Scientist: The target is the Na+-translocating membrane potential-generating system MpsC domain-containing protein from Bacillales: MNTIDTHTKEQQFSNLVRSYRKEYVGKGPNSIRVSFKDNWAIAHMTGVLSKVESFYLNDKRNESMLHYTRTEKIKQMYKEIDVNEMESLVGAKFVKLFTDIDLNDDEVISIFVFDKSIE

The starting nanobody, numbered sequentially along its chain, is: EVQLVESGGGVVQPGGSLRLSCAASGFIFSYRGMYWYRQAAGIERELIAYIGVLGSTYYVDSVKGRFTISRDNSENTMYLQMNSLRAEDTGLYYCARLKEDTGLSRDLRLEDLHWGQGTLVTVSS

Predicted structure:
């Protein structure tokens, strides 16, 4: 097992986020960039919506449901699954997720909060 | 409720192989990491292998290279392939899952786990 620098861990973290989202949401982002700061892993993602979800955005009545699905349900997902792989990578316990989506730009900012510094 | 049912134990000669299964129900199997433990007579249960939700694995040194843990989320089943069996591998084999939010990231205690009933593996000449 190699000890690796922060940049390599950020890349590995982005791969874990892709894997969790593919496994539990069904689709990973088209792009993701992760930066560590103190006890936060900050993920900027684009292209997270599926073709079906993008189709539903043509109807404004679906916006609130899609926003909820891509914020509150994502937060609940990380609360319910066993995130041992994520915690092992950063050496800290996962506490909570902040996340929001800009539906028009198909852009997500997520902050994974840990119980101690992960830098 | 959480149910874990082990199967596949039996009597085998040294050098032989067995494949254990753990059928899970009562929870969302794909959300949980899973453990195999074993217990020889007169000894506390010991962790032997772990598999995470994304498929990462851990093995104690005594079984590394001989045992392979795996999972099939579509069948809600975990497996342990045991090769090159030795007499000291004899014991009851248990699958386990961590209870909800025990607050224990590093000190995994036996009381923090949901357990199956166990399946007996006997390695004898």

Colleague: All structures and binding changes here are computed predictions, not measurements.

Scientist: The first mutant puts p.Leu54Lys and p.Gly55Arg in the binder's CDR2. Leu54 rests against target Ser19, Tyr20 and Glu85, and the backbones at both positions hydrogen-bond to Glu85. What happens?

Colleague: Computed binding goes far down, so the starting design stays. No reliable pose emerges. Positive charges might seem to suit Glu85, but these long side chains may disrupt the close backbone fit.

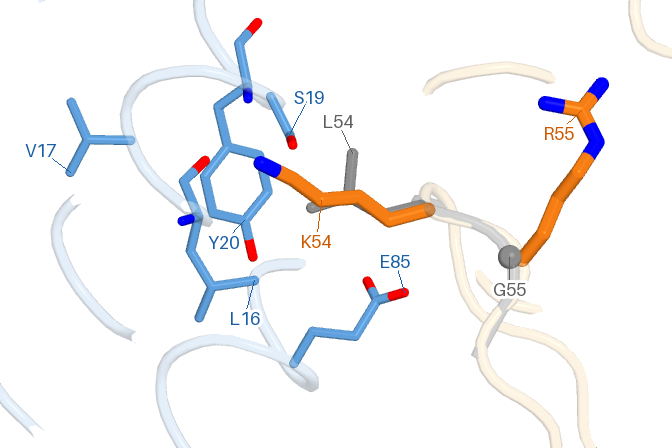
Binder p.Leu54Lys and p.Gly55Arg are laid onto the earlier pose, with old side chains gray, new ones orange and target residues, including Ser19, Tyr20 and Glu85, blue. These views use one predicted model apiece and draw its polar contacts as dashes; the discussion ignores those that don't recur across predictions.

Scientist: What about p.Gly33Asp in CDR1, where the glycine backbone hydrogen-bonds to target Asp82?

Colleague: It is predicted to bind far more weakly than the start. Its placement is uncertain, but a carboxylate beside Asp82 would probably be repelled.

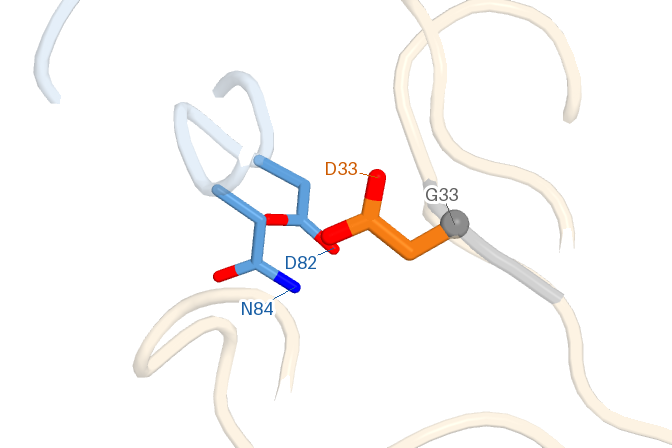
Binder p.Gly33Asp is overlaid on the earlier pose beside target Asp82 and Asn84.

Scientist: And p.Ser30Phe with p.Leu54Asn? In CDR1, the Ser30 backbone bonds to target Tyr24, while Leu54 meets the same helix.

Colleague: The pair scores far below the start, without a dependable pose. Added bulk at 30, lost hydrophobic contact at 54, or both could be responsible.

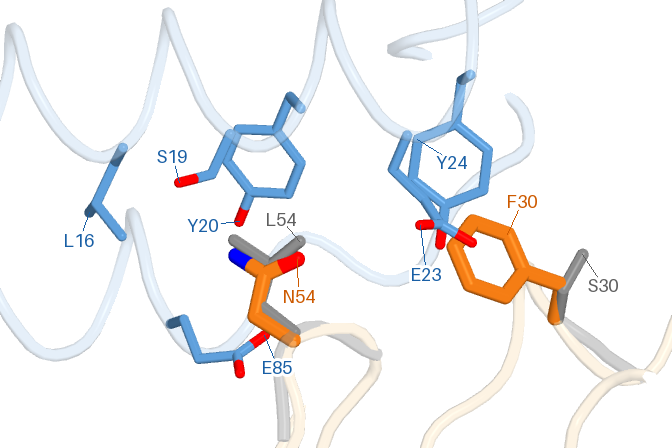
Binder p.Ser30Phe and p.Leu54Asn are overlaid near target Tyr20, Tyr24 and Glu85.

Scientist: Suppose p.Gly33Asp, beside target Asp82, comes with p.Met34Leu, whose methionine has no lasting target contact?

Colleague: That is predicted to be very damaging, and no clear pose results. The leucine evidently cannot compensate for the aspartate.

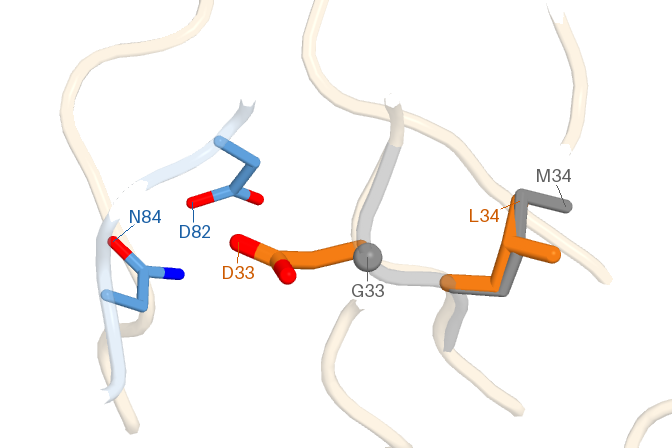
Binder p.Gly33Asp and p.Met34Leu are overlaid near target Asp82 and Asn84.

Scientist: Binder Gly52 in CDR2 only grazes target Glu85. How does p.Gly52Asn fare?

Colleague: It is predicted to bind much worse than the start. There are no trustworthy contacts to explain why, though the loop may need glycine's small size or backbone freedom.

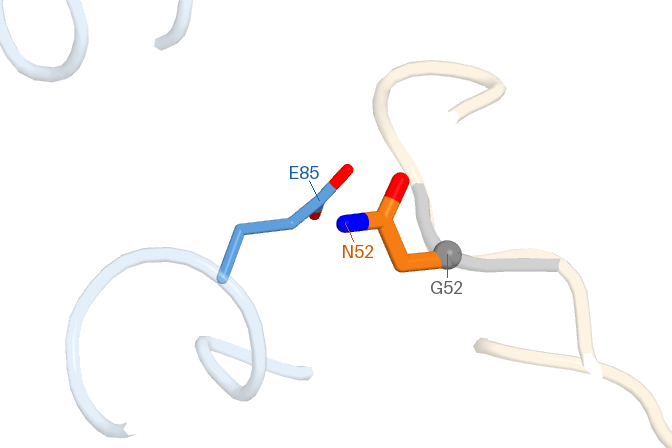
Binder p.Gly52Asn is overlaid beside target Glu85.

Scientist: What of p.Leu54Glu with p.Gly55Leu, where both original backbones bond to target Glu85?

Colleague: Computed binding drops sharply, leaving the pose unresolved. The new glutamate may repel Glu85, and leucine at 55 may crowd the turn.

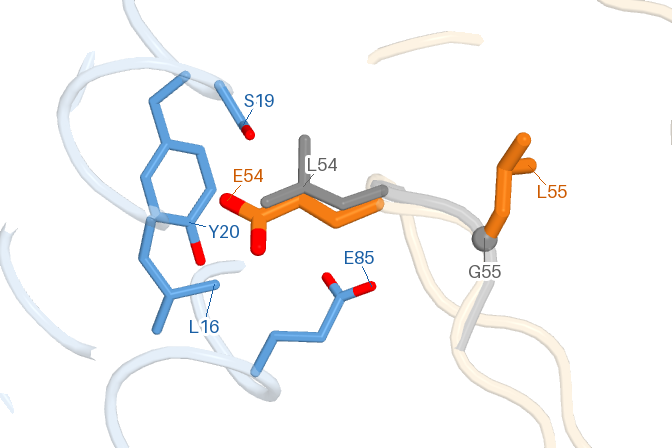
Binder p.Leu54Glu and p.Gly55Leu are overlaid near target Ser19, Tyr20 and Glu85.

Scientist: Next come p.Arg32Tyr and p.Val53Asn. Arg32 brushes target Glu80 and Asp82. Val53 lies against target Tyr24 and Asp82, with its backbone bonded to Glu85.

Colleague: This mutant scores far below the start and cannot be placed reliably. It gives up a positive charge near acids and a nonpolar contact with an aromatic ring, and either could matter.

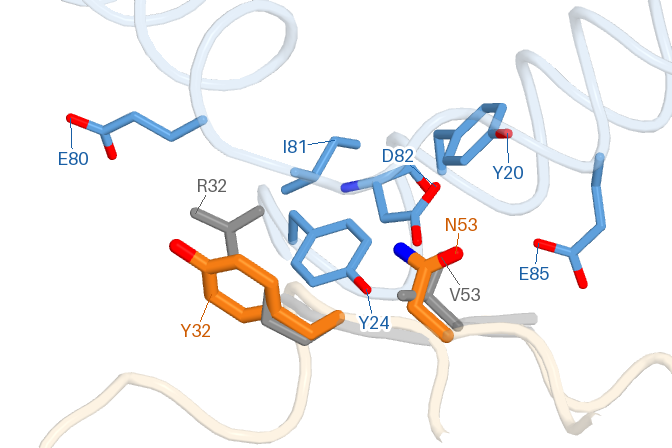
Binder p.Arg32Tyr and p.Val53Asn are overlaid near target Tyr24, Glu80, Asp82 and Glu85.

Scientist: What if p.Val53Lys replaces that valine, alongside p.Tyr31Ile? Tyr31 nestles against target Tyr24, Glu80 and Ile81 and bonds backbone to backbone with Asp82.

Colleague: It is predicted to bind far more weakly, so the start remains the best design so far. With no convincing pose, I can only infer that packing around target Tyr24 suffers.

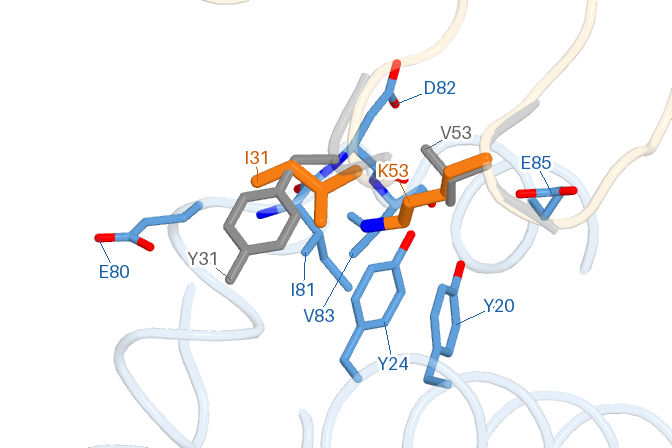
Binder p.Tyr31Ile and p.Val53Lys are overlaid near target Tyr24, Ile81 and Asp82.

Scientist: How about p.Gly33Ala, at the glycine whose backbone bonds to target Asp82?

Colleague: It is predicted to bind more tightly and becomes the best design so far. Ala33 keeps the bond and adds packing against Asp82. Binder Arg32 gains a hydrogen bond to the target's Glu80 backbone, and binder Tyr35 replaces Tyr50 in bonding to target Asn84. A methyl group probably fills a small space that suits neither the size nor the charge of aspartate.

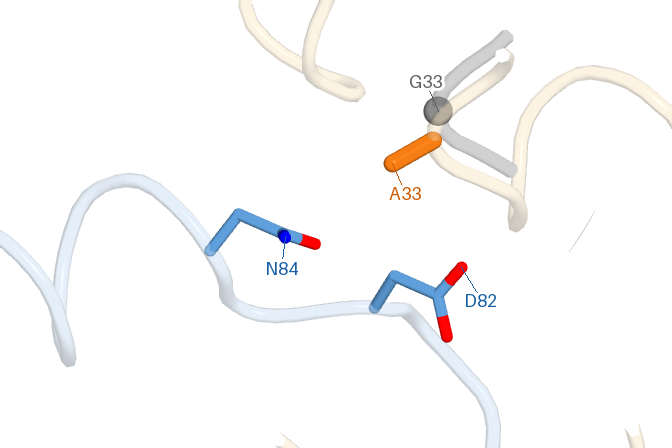
Binder p.Gly33Ala is shown with target Asp82 and Asn84.

Scientist: Keeping Ala33, what do p.Tyr31Ile and p.Leu54Phe do? The old residues touch target Tyr24 and Tyr20, respectively, among others.

Colleague: Together they are predicted to be very damaging and are not kept. The pose is uncertain. Isoleucine may cover less surface than tyrosine, while phenylalanine may be too bulky.

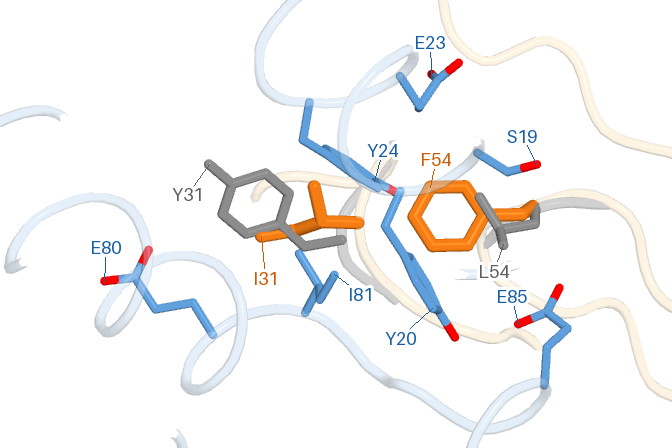
Binder p.Tyr31Ile and p.Leu54Phe are overlaid near target Tyr20, Tyr24, Ile81 and Glu85.

Scientist: And p.Arg32Lys with p.Asp101Pro? Arg32 now bonds to the target's Glu80 backbone and forms a salt bridge with Asp82. Asp101, in CDR3, has no persistent contact.

Colleague: Computed binding goes up, and both mutations are carried forward. Lys32 loses the Glu80 bond but keeps the salt bridge and lies against Asp82, while Pro101 meets Glu80. Removing a negative charge near this acidic stretch may help, as may stiffening CDR3, but neither mutation is assessed alone.

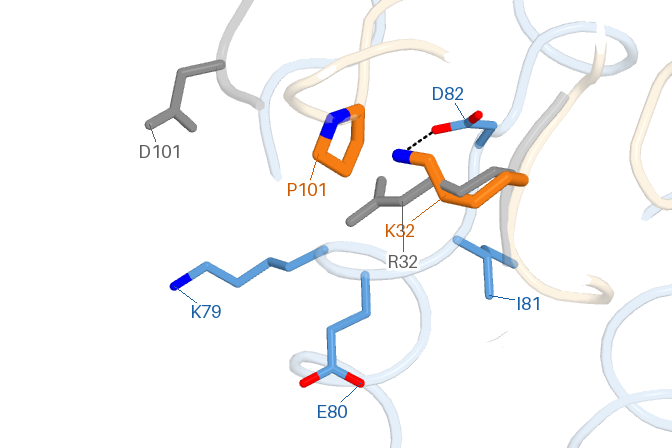
Binder p.Arg32Lys and p.Asp101Pro are shown with target Lys79, Glu80, Ile81 and Asp82.

Scientist: Then consider p.Leu54Arg with p.Pro101Arg, replacing the leucine against target Tyr20 and the proline against target Glu80.

Colleague: That scores far below the best design so far, with no credible pose. Charge attraction apparently cannot make up for the likely disruption to packing or loop shape.

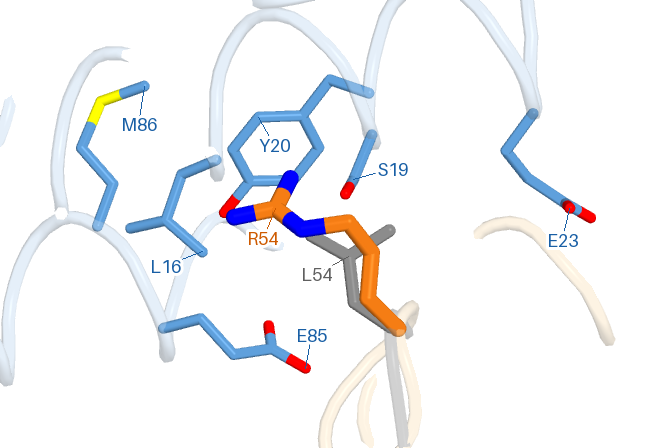
Binder p.Leu54Arg is overlaid near target Ser19, Tyr20, Glu23 and Glu85.

Scientist: What does p.Leu54Asn do alone, given leucine's contacts with target Ser19, Tyr20 and Glu85?

Colleague: It is predicted to bind much worse. Asn54 hydrogen-bonds to Ser19 and retains the Tyr20 and Glu85 contacts. However, binder Val53 leaves target Tyr24, and both Val53 and Gly55 lose their backbone bonds to Glu85. Leucine's nonpolar shape seems to position its neighbours.

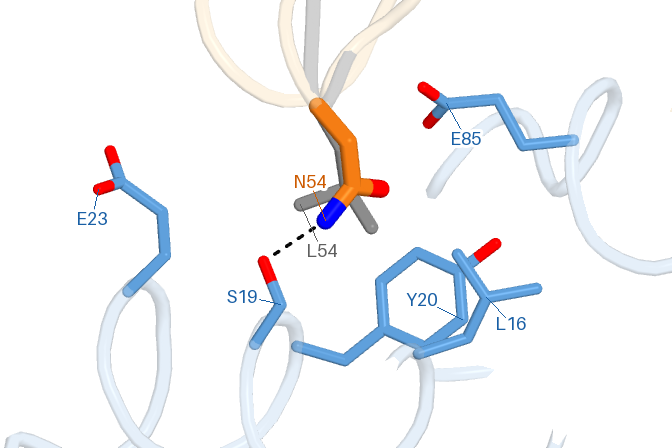
Binder p.Leu54Asn is shown with target Ser19, Tyr20 and Glu85.

Scientist: And p.Leu54Phe alone, at that same site?

Colleague: Computed binding goes far down, so leucine stays. The ring also reaches target Glu23 and Tyr24, and binder Pro101 gains a backbone bond with target Val83. Yet binder Gly55 and Ser56 lose their backbone bonds to target Glu85, and Ser56 loses its packing there. The larger ring probably displaces the loop, costing more than the extra contacts return.

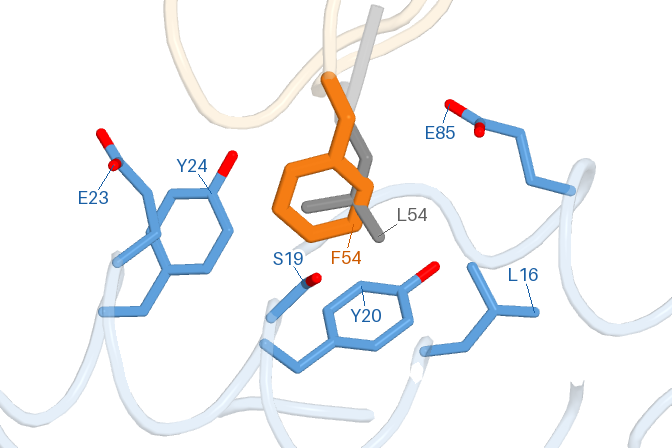
Binder p.Leu54Phe is shown with target Tyr20, Glu23, Tyr24 and Glu85.

Scientist: What about p.Tyr35Val with p.Ser105Ile? Tyr35 hydrogen-bonds to target Asn84, while Ser105 in CDR3 has no stable target partner.

Colleague: The pair is predicted to be advantageous and is kept. Val35 makes no lasting contact, but Ile105 and binder Tyr50 settle against Asn84. Binder Pro101 gains a backbone bond with target Val83, and binder Thr102 meets target Lys93. The new packing may outweigh the lost hydrogen bond, though the two mutations' contributions cannot be separated.

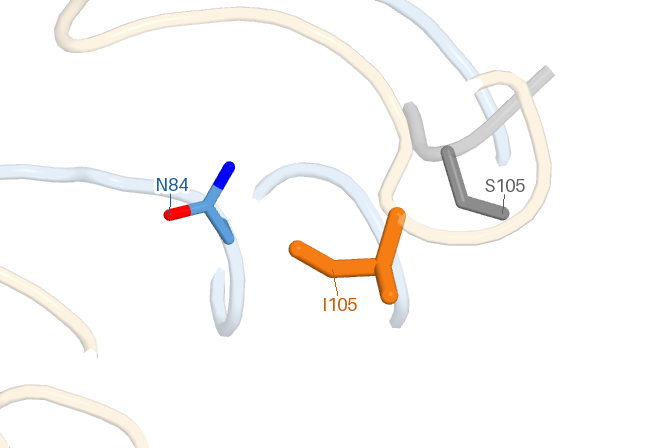
Binder p.Ser105Ile is shown with target Asn84.

Scientist: Which design is best overall?

Colleague: The one carrying p.Arg32Lys, p.Gly33Ala, p.Tyr35Val, p.Asp101Pro and p.Ser105Ile. It has a confidently modelled interface and is predicted to bind far better than the start: EVQLVESGGGVVQPGGSLRLSCAASGFIFSYKAMVWYRQAAGIERELIAYIGVLGSTYYVDSVKGRFTISRDNSENTMYLQMNSLRAEDTGLYYCARLKEPTGLIRDLRLEDLHWGQGTLVTVSS

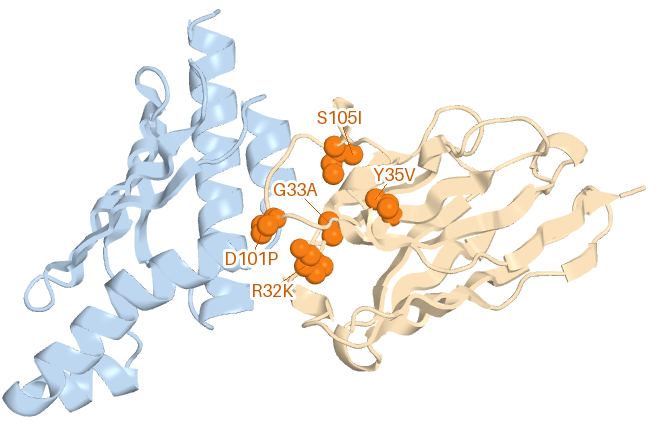
The final complex shows the target in pale blue and the binder in pale orange, with side chains that differ from the start as orange spheres.

Scientist: So what does this target want from a binder?

Colleague: The predictions favor a CDR2 whose backbone, from Val53 through Ser56, grips target Glu85. Binder position 54 appears to need a medium-sized aliphatic side chain, since leucine scores far above both asparagine and phenylalanine. Gly52 is also worth keeping, as are Val53 and Gly55, although those two change only in paired mutations.

In CDR1, they favor Tyr31 against target Tyr24 and Ile81, with a positive residue at 32 and a small alanine at 33 beside target Asp82. In CDR3, the favored combination puts Pro101 against target Lys79, Thr102 against Lys93 and Phe94, Leu104 against Glu87 and Gly91, and nonpolar Ile105 against Asn84, accompanied by binder Val35.

The predictions argue against aspartate at binder position 33, and against charged or bulky replacements in CDR2 that could loosen its backbone hold on target Glu85.